# Interface mutations in a nanobody against a bdelloid U-box protein

Target, a U-box domain-containing protein from Bdelloidea: MSSVDIQQYLICPLTLQLFNDPVTAEDGHTYERKAITEWITQHDTSPVTKKFLSINRLTPNCAIKDAVETFERQQAQRNIQSDVSIADANANG

Starting nanobody (VHH): QVQLVESGGGLVQPGGSLRLSCAASGFTFSDYLMTWVRQAPGKGPEWIAVISSFNGSLRTDSTKGRFTISRDNAKNTLYLQMTSLKPEDTALYYCAKNSGYYPDGEYDYRGPGTQVTVSS

A model of the two together, with the target as the first chain:
């Protein structure tokens, strides 16, 4: 298992990265806005259902955005703890 | 009719590099997540890395960043660039077609694999 335990719903299926601007398309799936916009420009279809998909009906997914921000805060707290340990080692050394 | 054919394995010294290739046919390659898996003698399969159609990727920590997955959708080919190889990387390496749209490590087809042996 990867050392980054990322819940699948926090990751865009197109970019495989944590969502920054998650939007839900008419196909019911959530994507990173920039990625799905680029996809629709090239294909005019959902990457999942292959049916027509309009760029004009992308709805922000605030629940997923909030979940990613919570996850990032938790990671920042772990990094702050690690940074303090590194600083202590340097001060002692 | 789905075919995945790995190549590029072989014998290599510790510290060396290899690039594995996987030629895909029988499906729309660019529509699917693609994955590399390895299996060492006497061990179970170990997921290595997954890549999306948009070249986003995730990889296992166990390789400590030494392996990079990539793809060329125009050539229907998946790659694994391996560097700083160690004896513990000795394994049969497979490419796999993911069964779903998410990076969950579930596969519906795997190739026969290419052997990588890291030894003096």
């Amino acid at each position: 298992m990867s050392s980054v335990d990322i819940q699948q719903y926090l990751i865009c299926p197109l970019t495989l990265q944590l969502f920054n601007d998650p939007v839900t398309a008419e196909d019911g799936h959530t994507y990173e806005r920039k990625a799905i916009t680029e996809w629709i420009t090239q294909h005019d279809t959902s990457p999942v259902t292959k049916k027509f998909l309009s760029i004009n009906r992308l709805t922000p997914n605030c629940a997923i955005k909030d979940a990613v921000e919570t996850f990032e805060r938790q990671q920042a707290q772990r990094n702050i703890q690690s940074d303090v340990s590194i600083a202590d080692a340097n001060a002692n050394g | 009719q789905v075919q995945l054919v790995e190549s590029g394995g072989g014998l290599v010294q510790p510290g060396g590099s290899l690039r594995l290739s996987c030629a895909a046919s029988g499906f729309t390659f660019s529509d699917y997540l693609m994955t590399w898996v390895r299996q060492a003698p006497g061990k179970g399969p170990e997921w290595i890395a997954v890549i999306s159609s948009f070249n986003g990727s995730l990889r296992t920590d166990s390789t400590k960043g030494r392996f990079t997955i990539s793809r060329d959708n125009a050539k229907n080919t998946l790659y694994l660039q391996m560097t700083s190889l160690k004896p513990e990387d000795t394994a049969l390496y497979y490419c796999a077609k993911n069964s779903g749209y998410y990076p969950d490590g579930e596969y519906d087809y795997r190739g026969p694999g290419t052997q990588v042996t890291v030894s003096s």

The site centred on the target loop carrying Pro13, Leu14 and Leu16. Binder Leu33, Val50, Ser52 and Pro103 surrounded target Leu16, while binder Phe54 lay against target Leu14 and Trp39. The binder also reached target Gln8, Val48 and Lys50. Numbering is sequential along each chain and follows no antibody scheme.

All structures and effects described here are computed predictions, untested by experiment.

## 1. Asp31 to Glu, Asp104 to Tyr

Mutating Asp31 to Glu in CDR1 and Asp104 to Tyr in CDR3 was predicted to be helpful, and this design became the current lead. Tyr104 rested against target Gln8, which the aspartate had only grazed. Residue 31 exchanged its salt bridge with target Lys50 for a backbone hydrogen bond. The broad ring may have suited Gln8 better, but the binder also shifted, and neither mutation was tested alone.

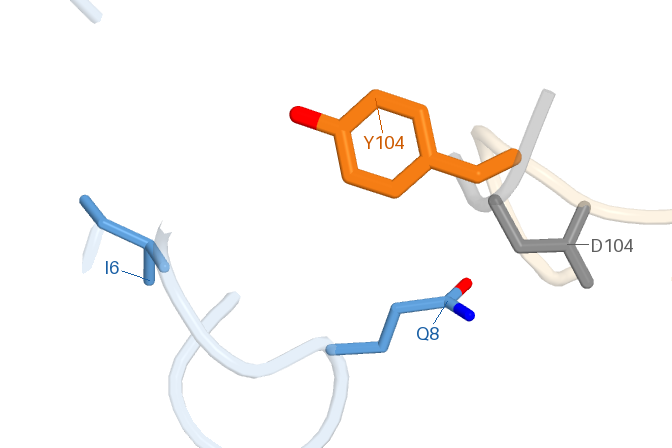
Asp104 to Tyr beside target Ile6 and Gln8, with the old side chain gray, the new one orange and target residues blue. The close-ups each come from a single predicted structure, whose polar contacts are dashed; only those that persist from model to model count as bonds in the text.

## 2. Ile51 to Leu, Tyr104 to His

Ile51 to Leu in CDR2, paired with Tyr104 to His, was predicted to be harmful and was not kept. Residue 51 lost its faint contact with target Leu16, and the smaller, more polar histidine only brushed target Gln8. Reduced packing there could have contributed, although the two effects were not separated.

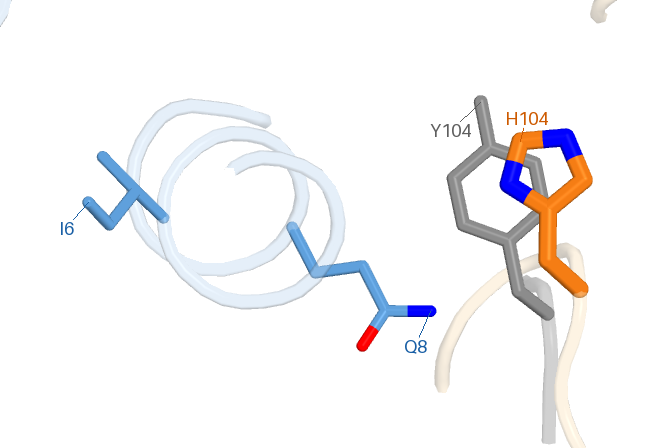
Tyr104 to His beside target Ile6 and Gln8.

## 3. Ser53 to Pro, Tyr101 to Trp, Tyr102 to Leu

Together, Ser53 to Pro in CDR2 and Tyr101 to Trp and Tyr102 to Leu in CDR3 were predicted to be helpful, and all three entered the current lead. Tyr101 had contacted target Pro13, His29 and Val48. Trp101 instead settled among target Pro13, Leu14, Trp39 and Pro47 and hydrogen-bonded to the Pro47 backbone. An indole suits such a patch, combining a wide nonpolar face with an NH donor.

Pro53 and Leu102 touched the target less than their predecessors had. Elsewhere, binder Glu31 left target Lys50 for a hydrogen bond with target His43, and binder Phe54 regained its starting contact with target Trp39. The tryptophan offered the most visible explanation, but the gain belonged to the combination.

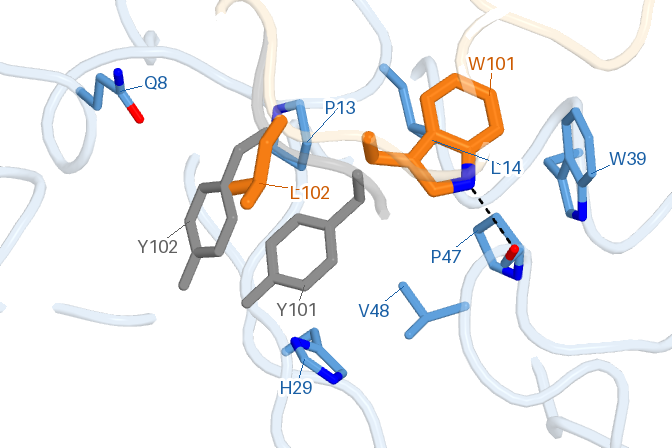
Tyr101 to Trp and Tyr102 to Leu with target Gln8, Pro13, Leu14, Trp39 and Pro47.

## 4. Trp101 to Phe, Leu102 to Phe

A harmful effect was predicted for Trp101 to Phe with Leu102 to Phe, so design 3 remained the current lead. Phe101 covered the same target residues but had no donor for the backbone of target Pro47, and Phe102 made no lasting contact. The missing hydrogen bond was a plausible cause.

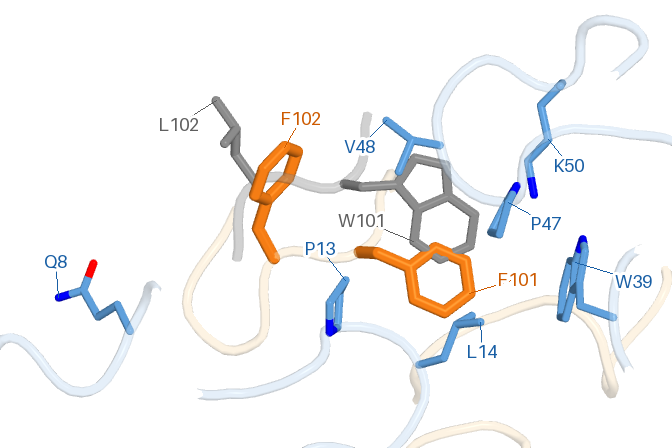
Trp101 to Phe and Leu102 to Phe with target Gln8, Pro13, Leu14, Trp39 and Pro47.

## 5. Leu33 to Ile, Leu58 to Asp, Leu102 to Asp

Changing Leu33 to Ile, Leu58 to Asp and Leu102 to Asp, one in each CDR, was predicted to be very harmful. In the current lead, Leu33 lay against target Leu16 and Leu58 against target Met1. The variant could not be placed reliably, so its contacts were unknown. Putting a charge beside methionine, or altering the branching beside leucine, may have spoiled these nonpolar contacts.

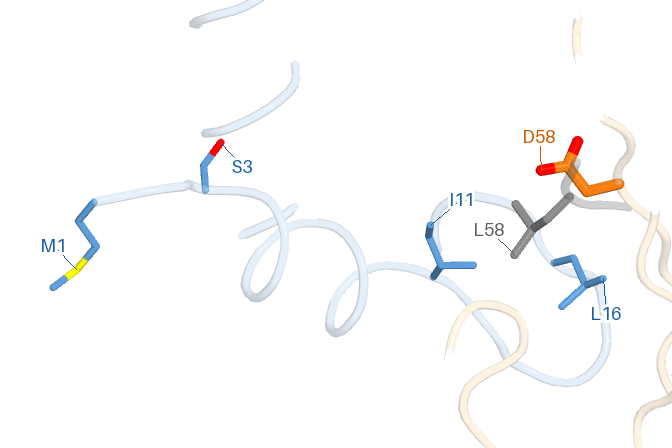
Leu58 to Asp with target Met1, Ser3, Ile11 and Leu16.

## 6. Ser57 to Ile, Pro103 to Thr, Tyr104 to Val

The combination of Ser57 to Ile, Pro103 to Thr and Tyr104 to Val was predicted to be strongly harmful. Pro103 had packed against target Gln8, while the other two residues lay at the margin of the interface. No dependable pose emerged. Losing the proline's backbone restraint might have loosened CDR3, but no single mutation could be blamed.

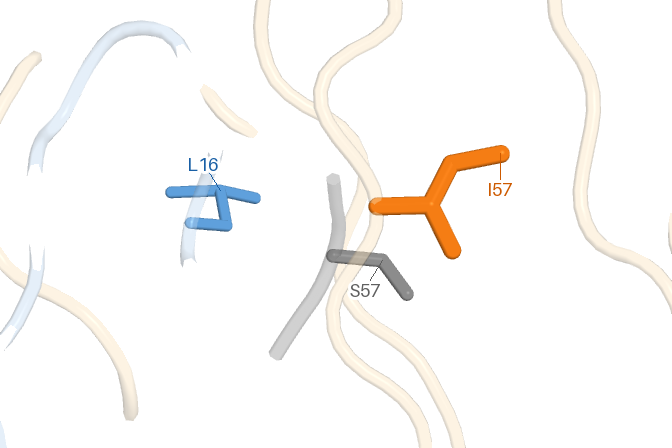
Ser57 to Ile beside target Leu16.

## 7. Phe54 to Leu, Ser57 to Lys, Tyr104 to Ser

Phe54 to Leu, Ser57 to Lys and Tyr104 to Ser were jointly predicted to be harmful. From CDR2, Phe54 had spanned target loop residues Leu14 and Thr15 and target helix residues Ala35, Glu38 and Trp39. Leucine retained only Leu14 of these. Lys57 stayed peripheral, and Ser104 hydrogen-bonded to target Gln8. That bond apparently did not offset the lost packing.

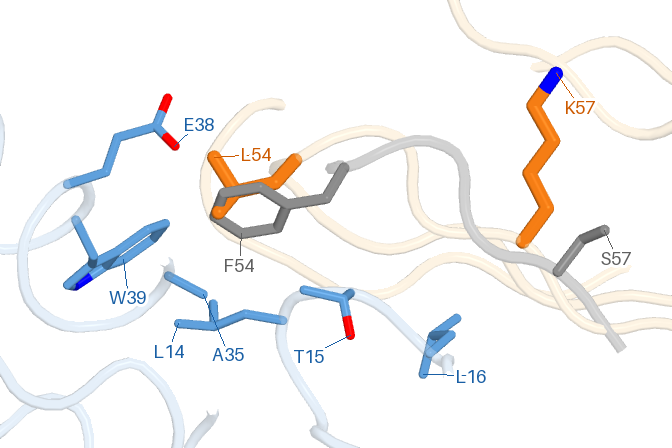
Phe54 to Leu and Ser57 to Lys with target Leu14, Thr15, Leu16, Ala35, Glu38 and Trp39.

## 8. Val50 to Gly

On its own, Val50 to Gly in CDR2 was predicted to be very harmful. Valine had pressed against target Leu16, which glycine, lacking a side chain, hardly reached. The binder shifted, and its Trp101 lost target Leu14 and Trp39 while picking up target Val48. This small hydrophobic contact therefore seemed to help position the wider interface.

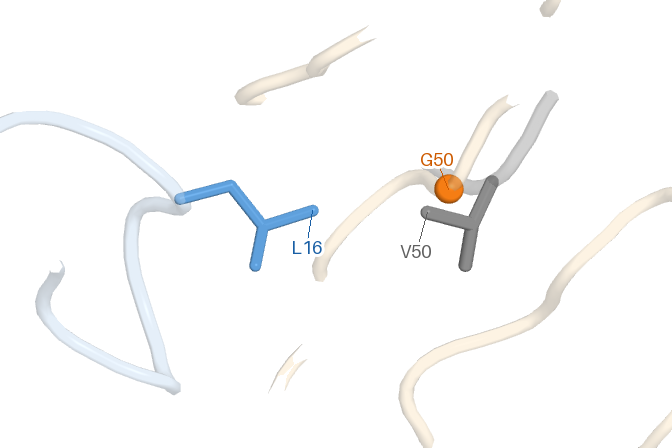
Val50 to Gly beside target Leu16.

## 9. Glu31 to Asp

Glu31 to Asp, a return to the starting residue, was predicted to be helpful, making this design the current lead. Both acids packed against target Trp39 and His43 and hydrogen-bonded to the histidine, so the local contacts did not explain the difference. The shorter side chain may have given up less flexibility on binding. A hydrogen bond also appeared between binder framework Asp61 and target Ser2.

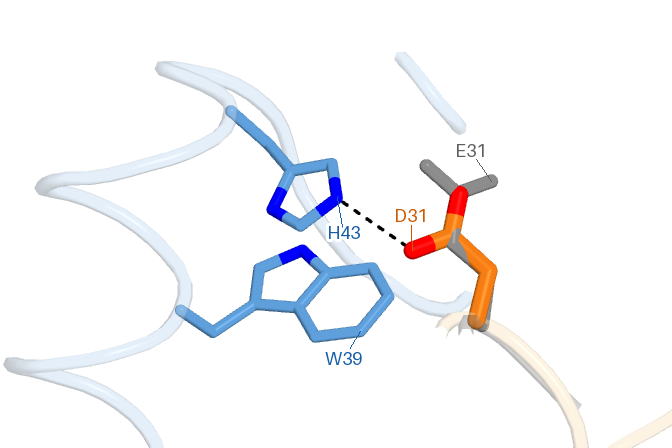
Glu31 to Asp beside target Trp39 and His43.

## 10. Phe54 to Met

Relative to design 9, Phe54 to Met was predicted to be strongly harmful. Methionine kept target Leu14, Glu38 and Trp39 but lost Thr15 and Ala35, and binder Asp31 separated from target Trp39 and His43. Hydrophobicity alone appeared insufficient: a flexible chain probably filled the space between loop and helix less well than a flat ring.

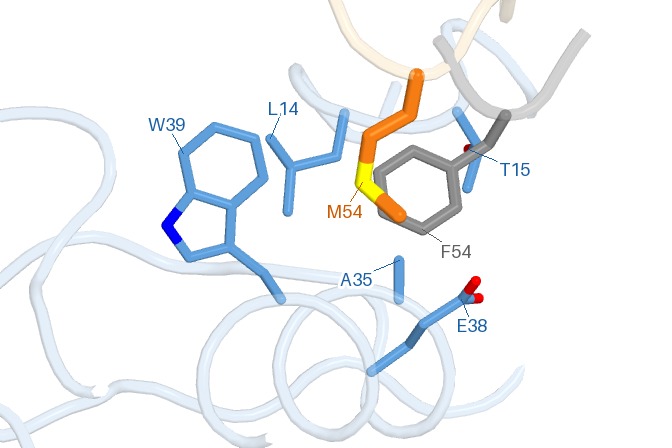
Phe54 to Met with target Leu14, Thr15, Ala35, Glu38 and Trp39.

## 11. Gly56 to Asn, Ser57 to Arg

Mutating Gly56 to Asn and Ser57 to Arg in CDR2 was predicted to be very harmful. Both original residues had skimmed target Thr15, Leu16 and Gln17, and the variant yielded no trustworthy pose. Larger side chains may have crowded that loop, or CDR2 may have needed glycine's backbone freedom.

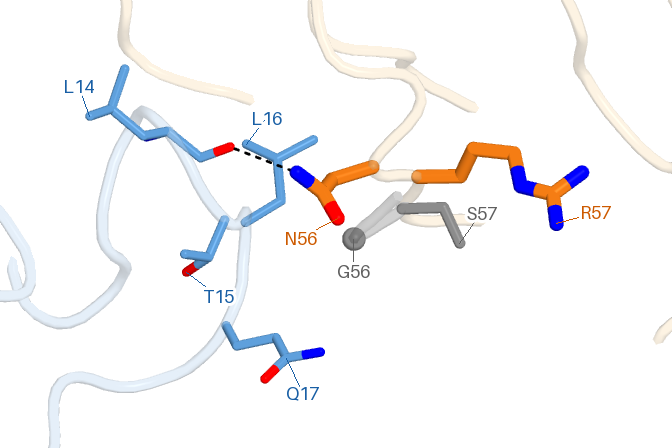
Gly56 to Asn and Ser57 to Arg with target Leu14, Thr15, Leu16 and Gln17.

## 12. Ser52 to Trp, Pro53 to Leu, Phe54 to Leu

A severely harmful effect was predicted for Ser52 to Trp, Pro53 to Leu and Phe54 to Leu. Ser52 had hydrogen-bonded to the backbone of target Leu14 while fitting against target Thr15 and Leu16. Tryptophan was probably too bulky there, and the Phe54 ring was removed as well. The variant's placement was too uncertain to confirm either explanation.

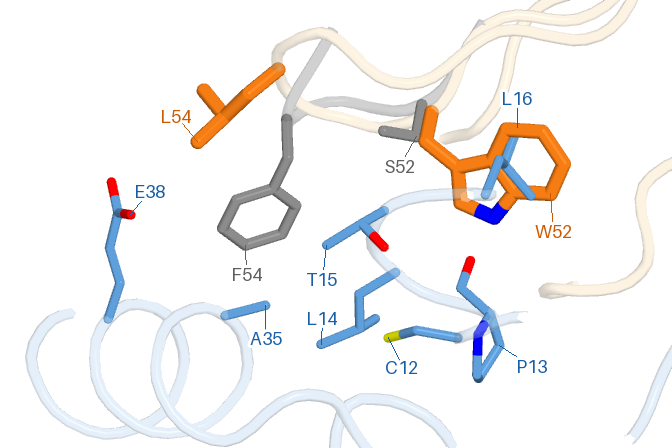
Ser52 to Trp and Phe54 to Leu, laid onto the earlier design's pose, with target Leu14, Thr15, Leu16, Ala35 and Glu38.

## 13. Phe54 to Pro, Gly56 to Arg

Phe54 to Pro combined with Gly56 to Arg was predicted to be highly harmful. No reliable complex was obtained. Proline could hardly have matched the phenyl ring's reach from target Leu14 to the helix, and arginine added bulk where glycine had skirted the target loop. Either might also have reshaped CDR2.

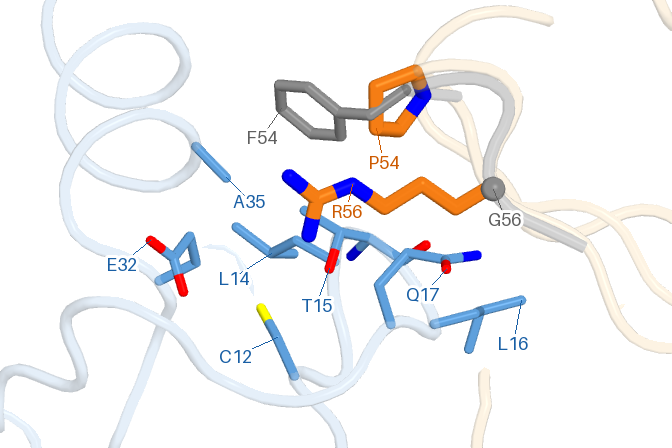
Phe54 to Pro and Gly56 to Arg, laid onto the earlier design's pose, with target Leu14, Thr15, Leu16, Gln17 and Ala35.

## 14. Pro53 to Phe, Trp101 to Met

Pairing Pro53 to Phe with Trp101 to Met was predicted to be very harmful. Phe53 packed against target Leu14, which proline had only grazed. Met101, however, reached just target Pro13 and Val48, losing Leu14, Trp39 and Pro47 along with the backbone hydrogen bond. The binder moved, and its Asp31 traded target Trp39 and His43 for a salt bridge with target Lys50. The new contacts seemed a poor substitute for those lost.

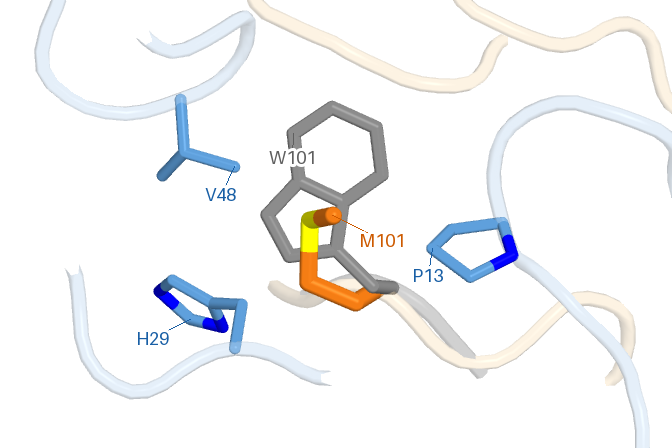
Trp101 to Met with target Pro13, His29 and Val48, with the old binder laid onto the new pose.

## 15. Pro53 to Tyr, Phe54 to Ile

For Pro53 to Tyr with Phe54 to Ile, the predicted effect was strongly harmful. Tyr53 reached target Trp39 and Pro47, while Ile54 kept only target Trp39. The pose changed, and binder Asp31 again left target His43 for Lys50. A ring at position 53 apparently could not replace one at 54, and it may have competed for the surface used by binder Trp101.

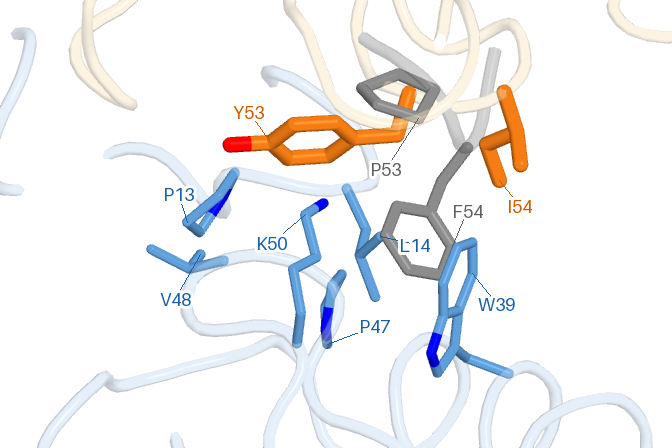
Pro53 to Tyr and Phe54 to Ile with target Leu14, Trp39, Pro47 and Lys50, with the old binder laid onto the new pose.

## 16. Ser99 to Ala, Trp101 to Phe, Tyr104 to Asp

The CDR3 mutations Ser99 to Ala, Trp101 to Phe and Tyr104 to Asp were predicted to be harmful. Residue 99 had no stable target contact in either form. Phe101 again preserved the packing without the hydrogen bond to target Pro47, Asp104 lost target Gln8, and binder Asp61 released target Ser2. The result agreed with designs 2 and 4, though none isolated position 101 or 104.

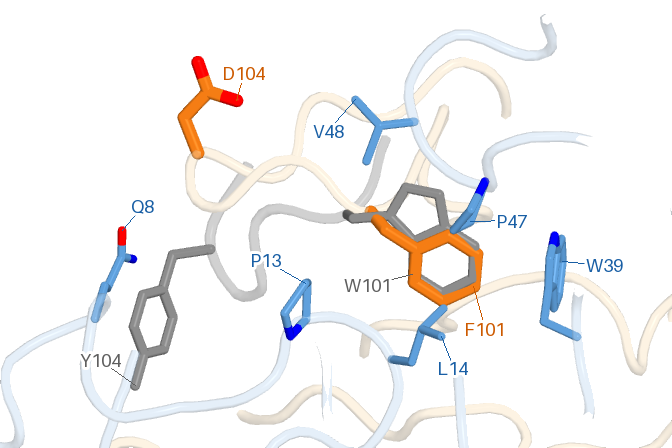
Trp101 to Phe and Tyr104 to Asp with target Gln8, Pro13, Leu14, Trp39 and Pro47.

## 17. Ser52 to Leu

The single mutation Ser52 to Leu was predicted to be severely harmful. Serine had sat close against the target loop, bonded to the Leu14 backbone, whereas the variant had no well-defined pose. Leucine both added bulk and removed a hydroxyl, so the position probably favored small size, hydrogen bonding or both.

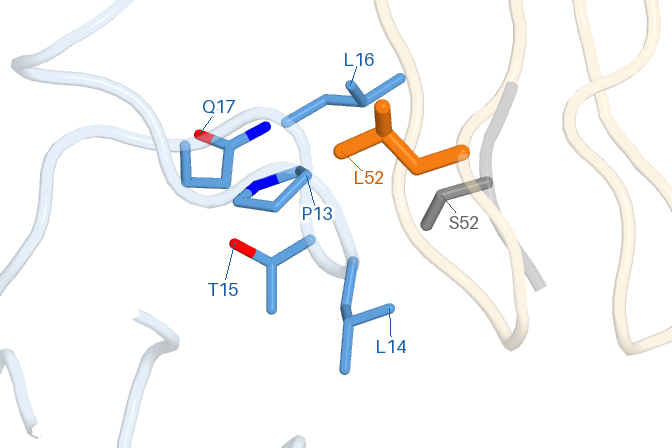
Ser52 to Leu, laid onto the earlier design's pose, with target Pro13, Leu14, Thr15, Leu16 and Gln17.

## 18. Pro53 to Leu

Pro53 to Leu was predicted to be very harmful. Proline had only brushed target Leu14 and leucine made no steady contact, so direct packing explained little. Elsewhere, binder Asp31 lost its packing against target His43, binder Leu33 left target Leu16, and binder Asp61 lost its bond to target Ser2. Proline may have held CDR2 in a shape that seated the rest of the binder.

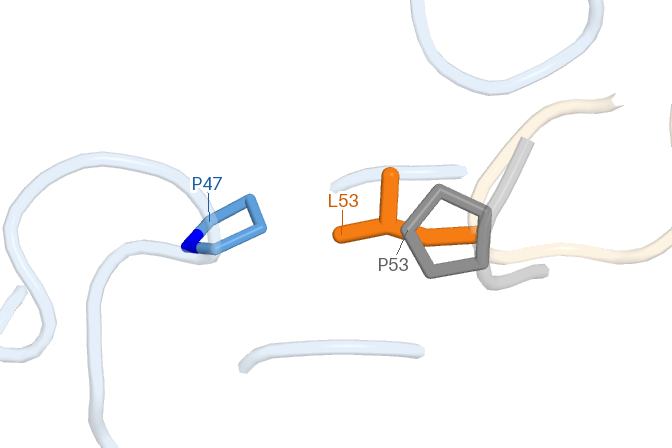
Pro53 to Leu near target Pro47, with the old binder laid onto the new pose.

## 19. Asp31 to Ser

Changing Asp31 to Ser was predicted to be highly harmful. Serine retained neither the packing against target Trp39 and His43 nor the hydrogen bond to that histidine, and binder Leu33 lost target Leu16. Since both aspartate and glutamate had engaged this patch, serine probably lacked the necessary reach or carboxylate acceptor.

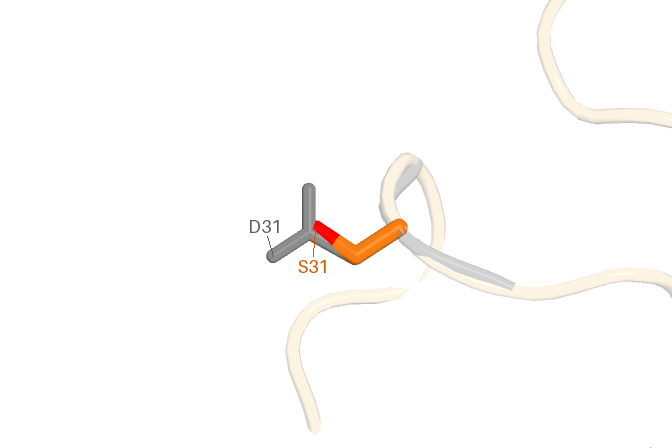
Asp31 to Ser, with the old binder laid onto the new pose and no target residue near enough to draw.

## The final design and the target's preferences

Design 9 was the best overall and was predicted to be far better than the start. It carried Ser53 to Pro, Tyr101 to Trp, Tyr102 to Leu and Asp104 to Tyr, and its interface was modelled with confidence.

Final nanobody: QVQLVESGGGLVQPGGSLRLSCAASGFTFSDYLMTWVRQAPGKGPEWIAVISPFNGSLRTDSTKGRFTISRDNAKNTLYLQMTSLKPEDTALYYCAKNSGWLPYGEYDYRGPGTQVTVSS

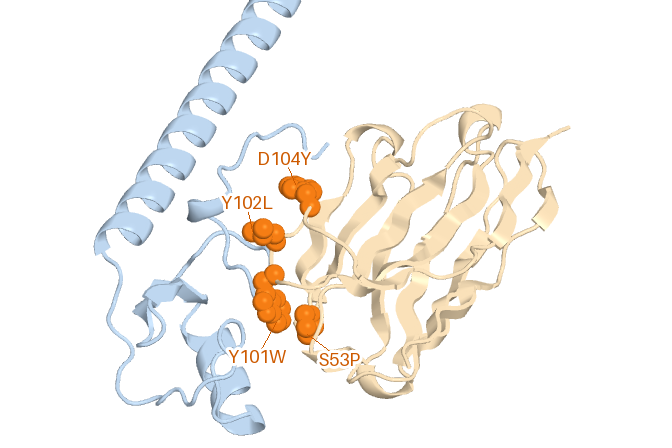
The final complex, with the target pale blue, the binder pale orange and side chains that differ from the start as orange spheres.

The predictions favored a binder that placed two aromatic side chains around target Leu14 and Trp39. Binder Phe54 bridged the target's loop and helix, while binder Trp101 combined broad packing with a hydrogen bond to the backbone of target Pro47. Around target Leu16, they favored the binder's aliphatic Val50 and Leu33, although the latter was never changed alone, and a small, hydrogen-bonding Ser52. Binder position 31 did best with an acid facing target His43, preferably aspartate, and position 53 with proline, probably for loop shape. Binder Tyr104 against target Gln8 and binder Asp61 against target Ser2 completed the interface, with less direct evidence for their value.

The predictions argued against adding bulk at binder position 52, stripping the side chain from 50, shortening 31 to serine, or replacing Pro53 or the Phe54 ring. Evidence from combined mutations also cautioned against losing the indole at 101 or placing large side chains at 56 and 57.